The binder covered a patch of the STAS/SEC14 domain-containing protein from Aquimarina made up of two helical stretches and the loops that follow them. Proline and other nonpolar side chains gave this surface a greasy character, interspersed with serines, acidic residues and exposed backbone. The binder was a nanobody (VHH), and its residues are numbered sequentially along the chain, not by an antibody scheme. All structures were modelled, so every effect on binding is a prediction.

Target sequence: MRTKVTNHFIQKYDLNLGTYYFYENYFVAEINEGEVINLEKLSDLIPIVLEHYGDGRPFTYISDRINSHAITPIDYLNCPLISMENFRGYAVVTYNKAYEMSIHIEKHFAQRPFFYFNNLQDATDWSKEVTTLPQ

Starting nanobody sequence: QWQLVESGGGLVQAGGSLRLSCTASGFTDSIFFMGWYRQTAGNEREWVAFILDDGITRYADSVKGRFTISRDNAKNTVYLQMNSLKPEDTAVYYCAALRGERGRASWGQGTPVTVSS

Modelled complex:
């Protein structure tokens, strides 16, 4: 059955900061236009991540930046995802070359694997690769 | 490895109250997140309420105004005060925790709650 070789979509959540799409081994965030991300606003995401990935399966976070929003780079150091040992890293999908410098700064603070891509498919391919590795 | 132990479940009449508790043991640093989930037969587990180490609390819409979460950091214990219980609150309630340092999330084994008319 071919569905076992792809990450199946599980559920969509409309949360405080935006819309989140959960798959078996990654979730995709579409943050609302004009948001500034911080821990208080992220708090409603935490129990959902635990619901889907709290069993220890490997997972990644994909930030699909179709809207303009900001994150303070220091907030990566305080991100609750960094405390989960089964979290395998971040993918950022950007559609605007002007944001590459700020994304490079974000990478410096992430303290976990962090890559940026120009399209969602490449990010999901990376996520599938990283989450199917043994160990 | 650290463990979560729930208690306080049982049988209660509609309109009644129960207080669940969950104690974490075997860890060496602060717990970032403590929360409660519930699951009915044949359904997905759903979050109910949680509390972060900075005092942020959140509640699922179905329990707002009826349930109150609190924590005692000195005892590494979280409490769920459940008031005005409805038959729809019937479920197995699970405690979950995430520590502040890199580690695996911990889950309790669950405590059943039955609300009868």
């Amino acid at each position: 059955m071919r569905t076992k070789v792809t990450n199946h979509f599980i559920q969509k959540y409309d949360l405080n900061l935006g819309t989140y799409y959960f798959y078996e081994n990654y979730f995709v965030a579409e943050i609302n236009e004009g948001e500034v991300i911080n821990l208080e606003k992220l708090s409603d995401l935490i129990p959902i991540v635990l619901e889907h990935y709290g069993d220890g399966r490997p997972f990644t976070y994909i930030s699909d930046r179709i809207n303009s929003h900001a994150i303070t780079p220091i907030d990566y150091l305080n991100c609750p995802l960094i405390s989960m040992e089964n979290f395998r890293g971040y993918a950022v999908v950007t559609y605007n070359k002007a944001y590459e410098m700020s994304i490079h700064i974000e990478k410096h603070f992430a303290q976990r694997p962090f890559f940026y891509f120009n399209n969602l498919q490449d990010a999901t391919d990376w996520s599938k690769e990283v989450t199917t590795l043994p160990q | 490895q650290w463990q979560l132990v729930e208690s306080g479940g049982g049988l209660v009449q509609a309109g009644g109250s129960l207080r669940l508790s969950c104690t974490a043991s075997g860890f060496t640093d602060s717990i970032f997140f403590m929360g409660w989930y519930r699951q009915t037969a044949g359904n997905e587990r759903e979050w109910v309420a949680f509390i972060l180490d900075d005092g942020i609390t959140r509640y699922a819409d179905s329990v707002k105004g009826r349930f109150t979460i609190s924590r005692d950091n000195a005892k590494n214990t979280v409490y769920l005060q459940m008031n005005s219980l409805k038959p729809e609150d019937t479920a197995v309630y699970y405690c979950a925790a995430l520590r502040g340092e890199r580690g695996r999330a911990s889950w309790g084994q669950g405590t059943p709650v039955t609300v009868s008319s």

At the start, the binder's F32, F33, W47, F50 and L52 gathered around the target helix bearing I46, P47 and L50. In CDR3, L98 lay against target L50 and M84, while G103 and R104 engaged the stretch from target S83 to E85. Each trial was built on, and compared with, the working design, meaning the best variant up to that point.

Trial 1 made the replacement L98H in CDR3, and computed binding went down sharply. The leucine had rested against target L50 and M84, whereas the histidine variant could not be placed reliably on the target. A polar ring was probably a poor match for these nonpolar neighbours. Leucine stayed.

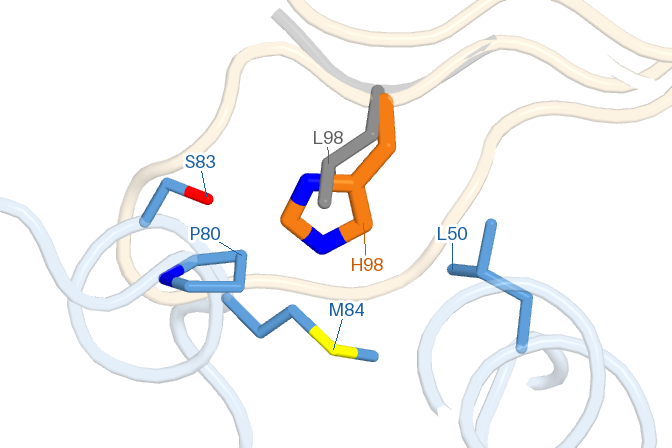
L98H laid onto the earlier design's pose, with the old side chain in gray, the new one in orange, and target L50, P80, S83 and M84 in blue. Throughout, dashed lines are the polar contacts of just the one model drawn; only those that persist from model to model count as bonds in the text.

Trial 2 combined R58N in CDR2 with G100Y in CDR3 and ranked better. N58 gave up the arginine's hydrogen bond to target S43 and found no lasting partner. Where the glycine had only grazed target S83, Y100 made a backbone hydrogen bond to it and leaned on target P80, which binder L98 now reached too. Aromatic rings often stack well on proline, which may explain the gain, although neither replacement was tested alone. Both entered the working design.

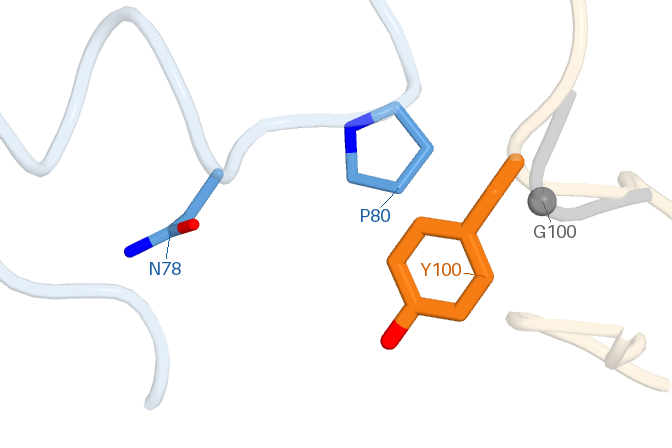
G100Y beside target N78 and P80.

In trial 3, F32M in CDR1 came out behind in the prediction. The phenylalanine had spanned target L39, I46 and P80, but methionine kept only P80. Binder Y100 also lost its contact with that proline, though binder R99 gained a backbone hydrogen bond to target S83. The broad ring seemed to bridge the two helical stretches better than a flexible chain, and it was retained.

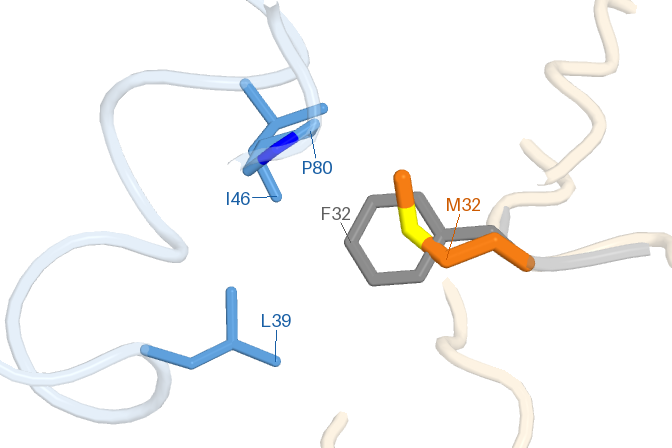
F32M with target L39, I46 and P80.

Trial 4 paired F50S in CDR2 with G103Y in CDR3, and the variant ranked worse. The serine still touched target P47 but no longer S43, and Y103 kept the backbone hydrogen bond with target S83 while losing the one with E85. Binder L52, Y100 and R102 also shed contacts, although N58 picked up target S43 and D44. Either the smaller side chain or the disturbed backbone pairing could have been responsible, and neither replacement was kept.

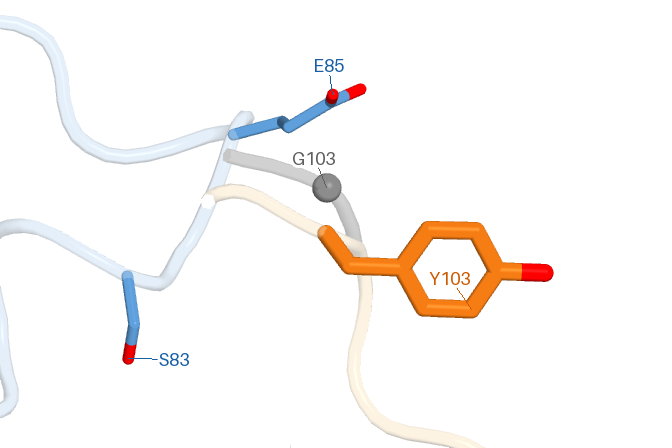
G103Y next to target S83 and E85.

I56R in CDR2 and L98W in CDR3, made together in trial 5, were expected to hurt binding greatly. I56 had touched target E40, and L98 had nestled among target P80, L81 and M84. The variant had no dependable binding arrangement. Arginine near a glutamate looks reasonable, so crowding by the bulky tryptophan was a plausible cause, but an unproven one. The working design was unchanged.

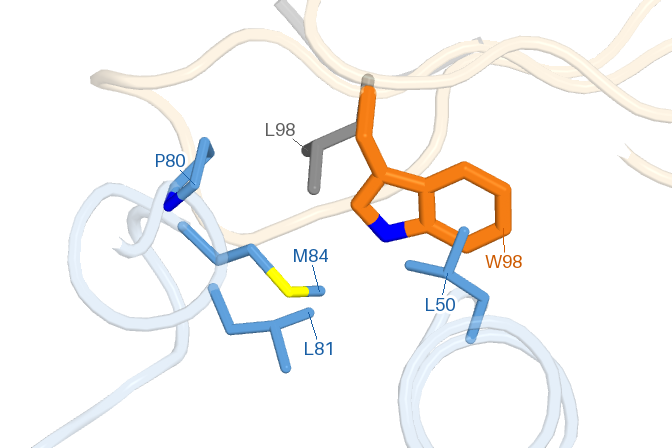
L98W superimposed on the earlier design's pose, among target L50, P80, L81 and M84.

With F33T in CDR1 and F50W in CDR2, trial 6 came out far behind in the prediction. F33 had covered target I46, P47 and L50, and F50 had met target S43 and P47. After the change, the model was unsure where the binder sat. Removing one ring while enlarging the other may have spoiled their joint fit around the proline, and both phenylalanines remained.

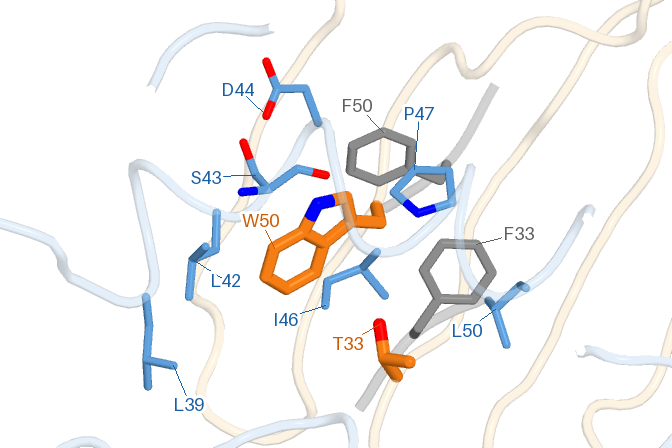
F33T and F50W facing target residues that include S43, I46, P47 and L50.

Trial 7 introduced R102D and G103Y in CDR3, and computed binding dropped steeply. R102 had lain along target S83 and E85, close to the like charge of target R112, while G103 paired with the backbone of S83 and E85. No convincing complex emerged for the variant. Aspartate might have eased repulsion from R112 only to meet it from E85, and the tyrosine may have strained the backbone pairing. The pair was dropped.

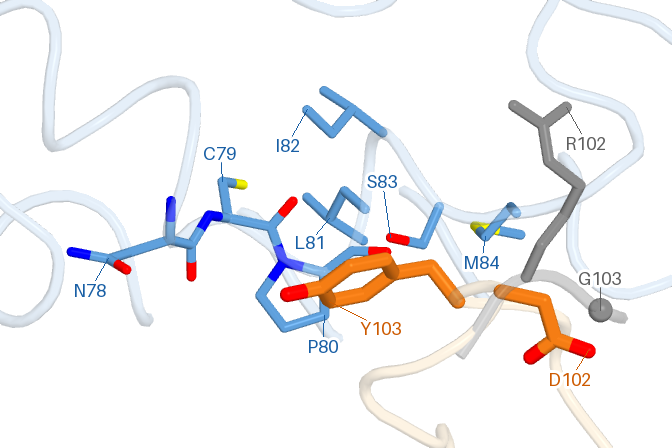
R102D and G103Y alongside the target segment from N78 to M84.

Trial 8, carrying R99G and R104Y in CDR3, ranked far worse. R99 had only brushed target P80, and R104 had rested on target E85. The variant's position on the target was too uncertain to reveal new contacts. Glycine could have loosened the loop, or the loss of positive charge could have mattered on an acidic surface, but this trial could not separate the replacements. Both arginines stayed.

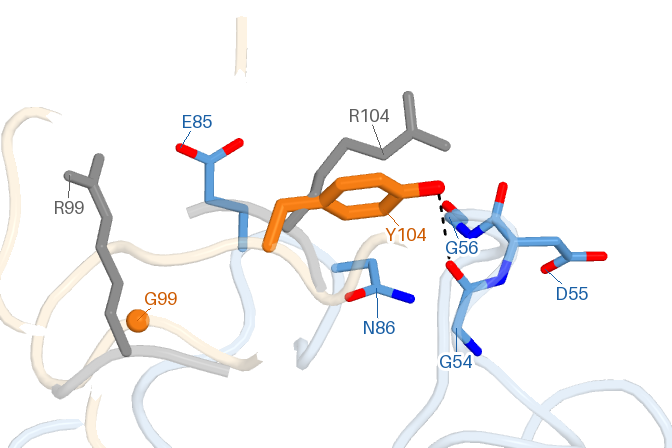
R99G and R104Y, shown with target G54, D55, G56, E85 and N86.

In trial 9, F50L in CDR2 and G103R in CDR3 sent computed binding down by a wide margin. F50's contacts with target S43 and P47, and G103's backbone bonds with target S83 and E85, gave way to a poorly defined complex. As in trial 4, a ring was removed and a glycine acquired a side chain, so either change could have been at fault. Neither was carried forward.

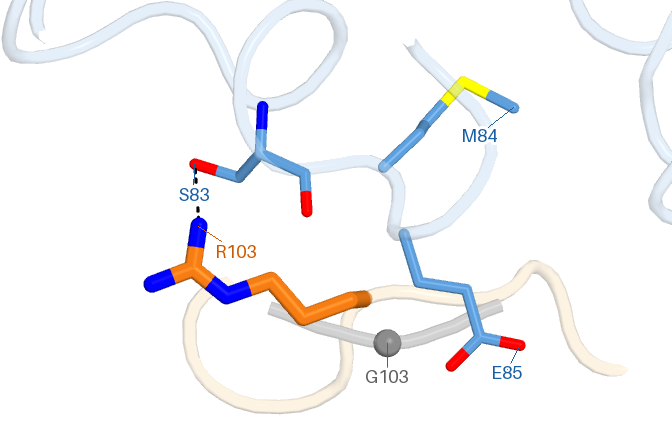
G103R near target S83, M84 and E85.

The single replacement R104E in trial 10 ranked worse. Arginine had lain against target E85, whereas glutamate merely skimmed target S83, plausibly because the two acids repelled each other. Elsewhere, binder W107 gained contact with target L50 and binder R102 was no longer close to target R112, but binder E44 came near the like charge of target E51. The working design kept R104.

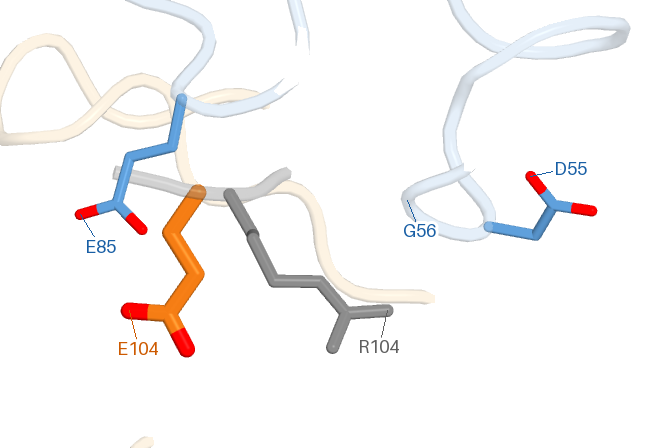
R104E with target D55, G56 and E85.

Trial 11 tested R104Y alone, and computed binding went up. Tyrosine preserved the contact with target E85 and added target G56 and N86, so its flat ring appeared to span the two loops better than arginine had. Because trial 8 had started from the same design, the loss there now pointed to R99G, either alone or in combination. R104Y joined the working design.

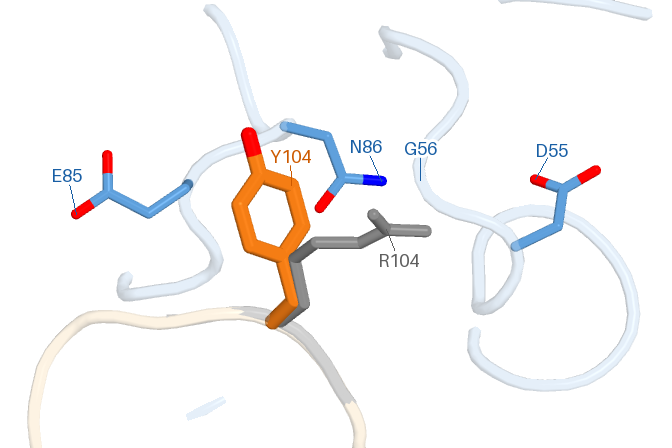
R104Y amid target D55, G56, E85 and N86.

Trial 12 made D54S and I56Y in CDR2 and came out ahead in the prediction. Binder position 54 had no persistent contact before or after. Isoleucine had touched target E40, whereas Y56 lay over target S43 and D44 and hydrogen-bonded to D44. Binder N58 also bonded to D44, L52 reached S43, and G103 recovered a backbone bond with target S83 that the preceding model lacked. The contacts suggested that tyrosine, offering both a ring and a hydroxyl, was the main contributor, but an effect of D54S could not be excluded. Both were adopted.

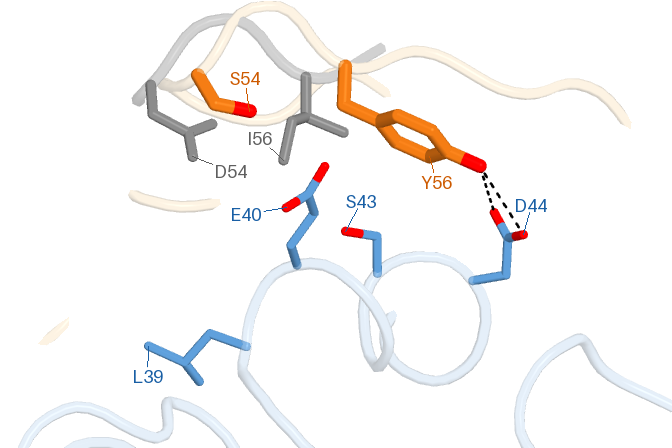
D54S and I56Y by target L39, E40, S43 and D44.

G103L, the only replacement in trial 13, was expected to hurt binding severely. Glycine had paired its backbone with target S83 and E85, and with leucine the binder found no clear placement. Such a close approach may leave no room for a side chain, or may need a backbone shape that glycine adopts most easily. Either reading fitted the earlier tyrosine and arginine variants, and G103 was kept.

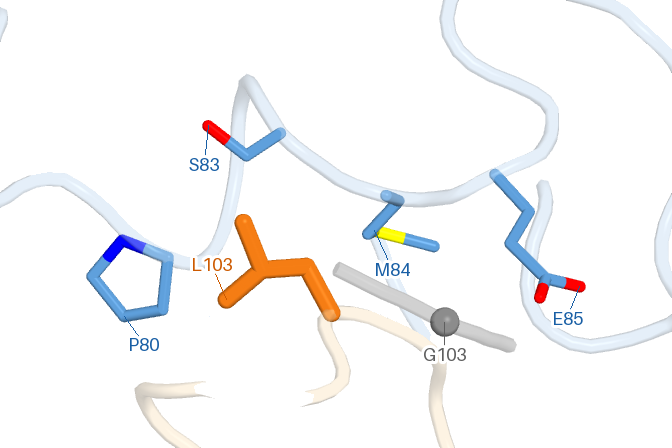
G103L with target P80, S83, M84 and E85.

Trial 14 brought together F33L in CDR1 and F50M in CDR2, and it ranked much worse. Between them, the rings had covered target S43, I46, P47 and L50, but the variant gave no trustworthy interface. Both new residues were nonpolar, which suggested that greasiness alone was insufficient and that ring shape or size mattered at one or both positions. The phenylalanines stayed.

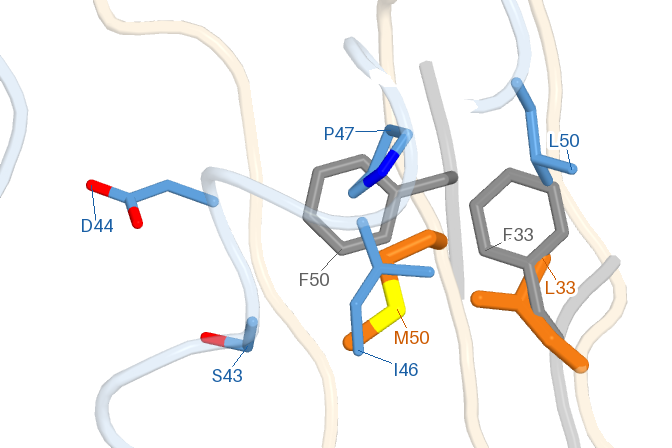
F33L and F50M opposite target S43, D44, I46, P47 and L50.

When trial 15 made N58H in CDR2 and R102Y in CDR3, computed binding fell a long way. N58 had hydrogen-bonded to target D44, and R102 had contacted target S83 and E85. Although the change removed a positive charge near target R112, the resulting complex was uncertain. Either rigid ring might have fitted poorly at these polar sites, and the pair was set aside.

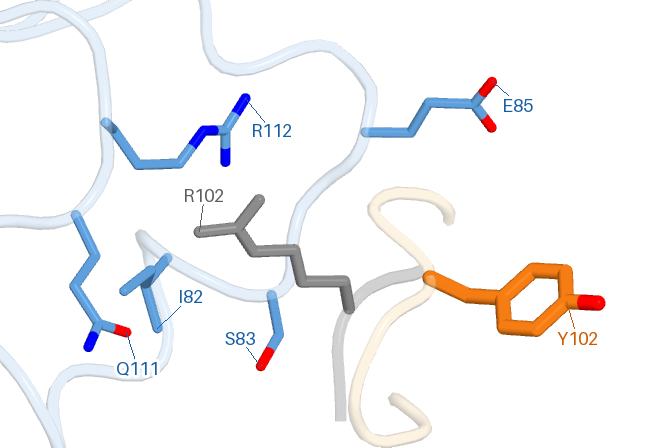
R102Y among target I82, S83, E85, Q111 and R112.

In trial 16, R99D in CDR3 came out far behind in the prediction. Neither residue held a stable contact with the target, so direct contacts did not explain the result. Further along the loop, however, R102 lost target S83, and G103 lost its backbone bonds with target S83 and E85. Together with trial 8, this suggested that R99 helped maintain the loop's binding shape. It remained in place.

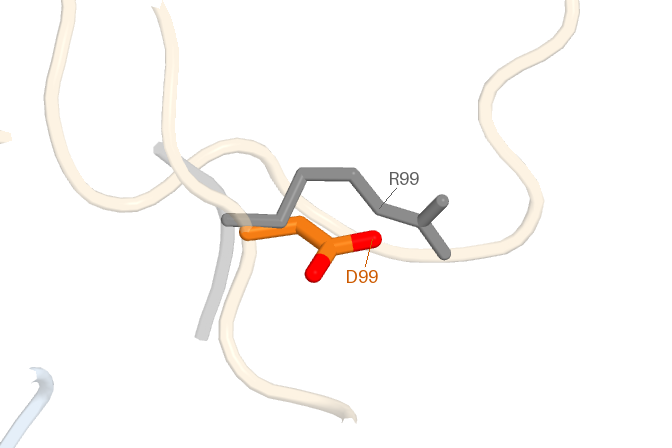
R99D, with no target residue close enough to be drawn.

Trial 17 made Y100I in CDR3, which ranked worse. Y100 had formed a backbone hydrogen bond to target S83, while isoleucine made only glancing contact with target P80 and S83. Binder W107 gained target L50, but W47 and Y56 lost hydrogen bonds to target E51 and D44, respectively, and L52 left target S43. A side chain branched close to the backbone may have shifted the loop and the binder's seating. Tyrosine was retained.

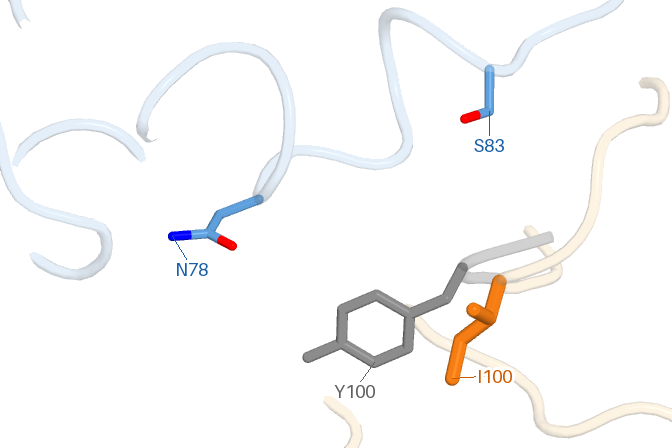
Y100I near target N78 and S83.

Trial 18 combined F32I in CDR1 with Y56N in CDR2, and computed binding went down heavily. F32 had bridged target I46 and P80, and Y56 had engaged target S43 and D44. The variant could not be positioned with any certainty. Both smaller side chains probably covered less surface, though their shares of the loss were unknown. Neither was adopted.

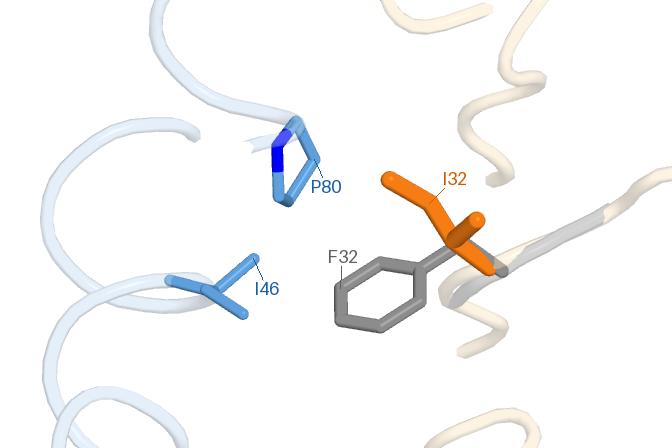
F32I overlaid on the earlier design's pose, with target I46 and P80.

The best design overall was the one from trial 12, carrying D54S, I56Y, R58N, G100Y and R104Y. It ranked far better than the start, and its interface was predicted with confidence.

Final nanobody sequence: QWQLVESGGGLVQAGGSLRLSCTASGFTDSIFFMGWYRQTAGNEREWVAFILDSGYTNYADSVKGRFTISRDNAKNTVYLQMNSLKPEDTAVYYCAALRYERGYASWGQGTPVTVSS

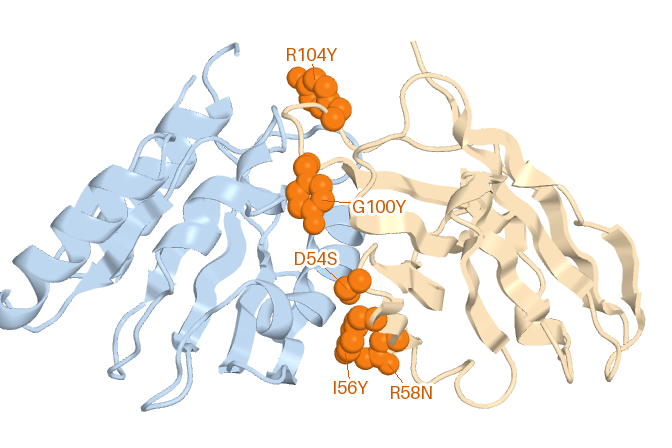
The whole final complex, with the target in pale blue, the binder in pale orange, and the side chains that differ from the start as orange spheres.

The predictions favored an aromatic cover over target I46, P47, L50 and P80, with phenylalanine at binder positions 32, 33 and 50 and a medium-sized nonpolar leucine at 98. Binder framework residues Y37, W47 and W107 added packing and hydrogen bonds. Around this core, the preferred design had tyrosine at binder positions 56, 100 and 104, facing target D44, S83 and the E85 loop respectively, with a small polar N58 also bonding to D44. Of those tyrosines, only Y104 was introduced alone.

The predictions also favored preserving CDR3's backbone pairing with target S83 and E85, using glycine at binder position 103 and arginine at 99, even though the latter had no stable contact of its own. They argued against a bulky side chain at 103, histidine at 98, isoleucine at 100, acidic residues at 99 or 104, and trading the core rings for smaller or more flexible chains. Tryptophan at 50 or 98 and replacements of R102 appeared only in losing pairs, so the case against each of those was less direct.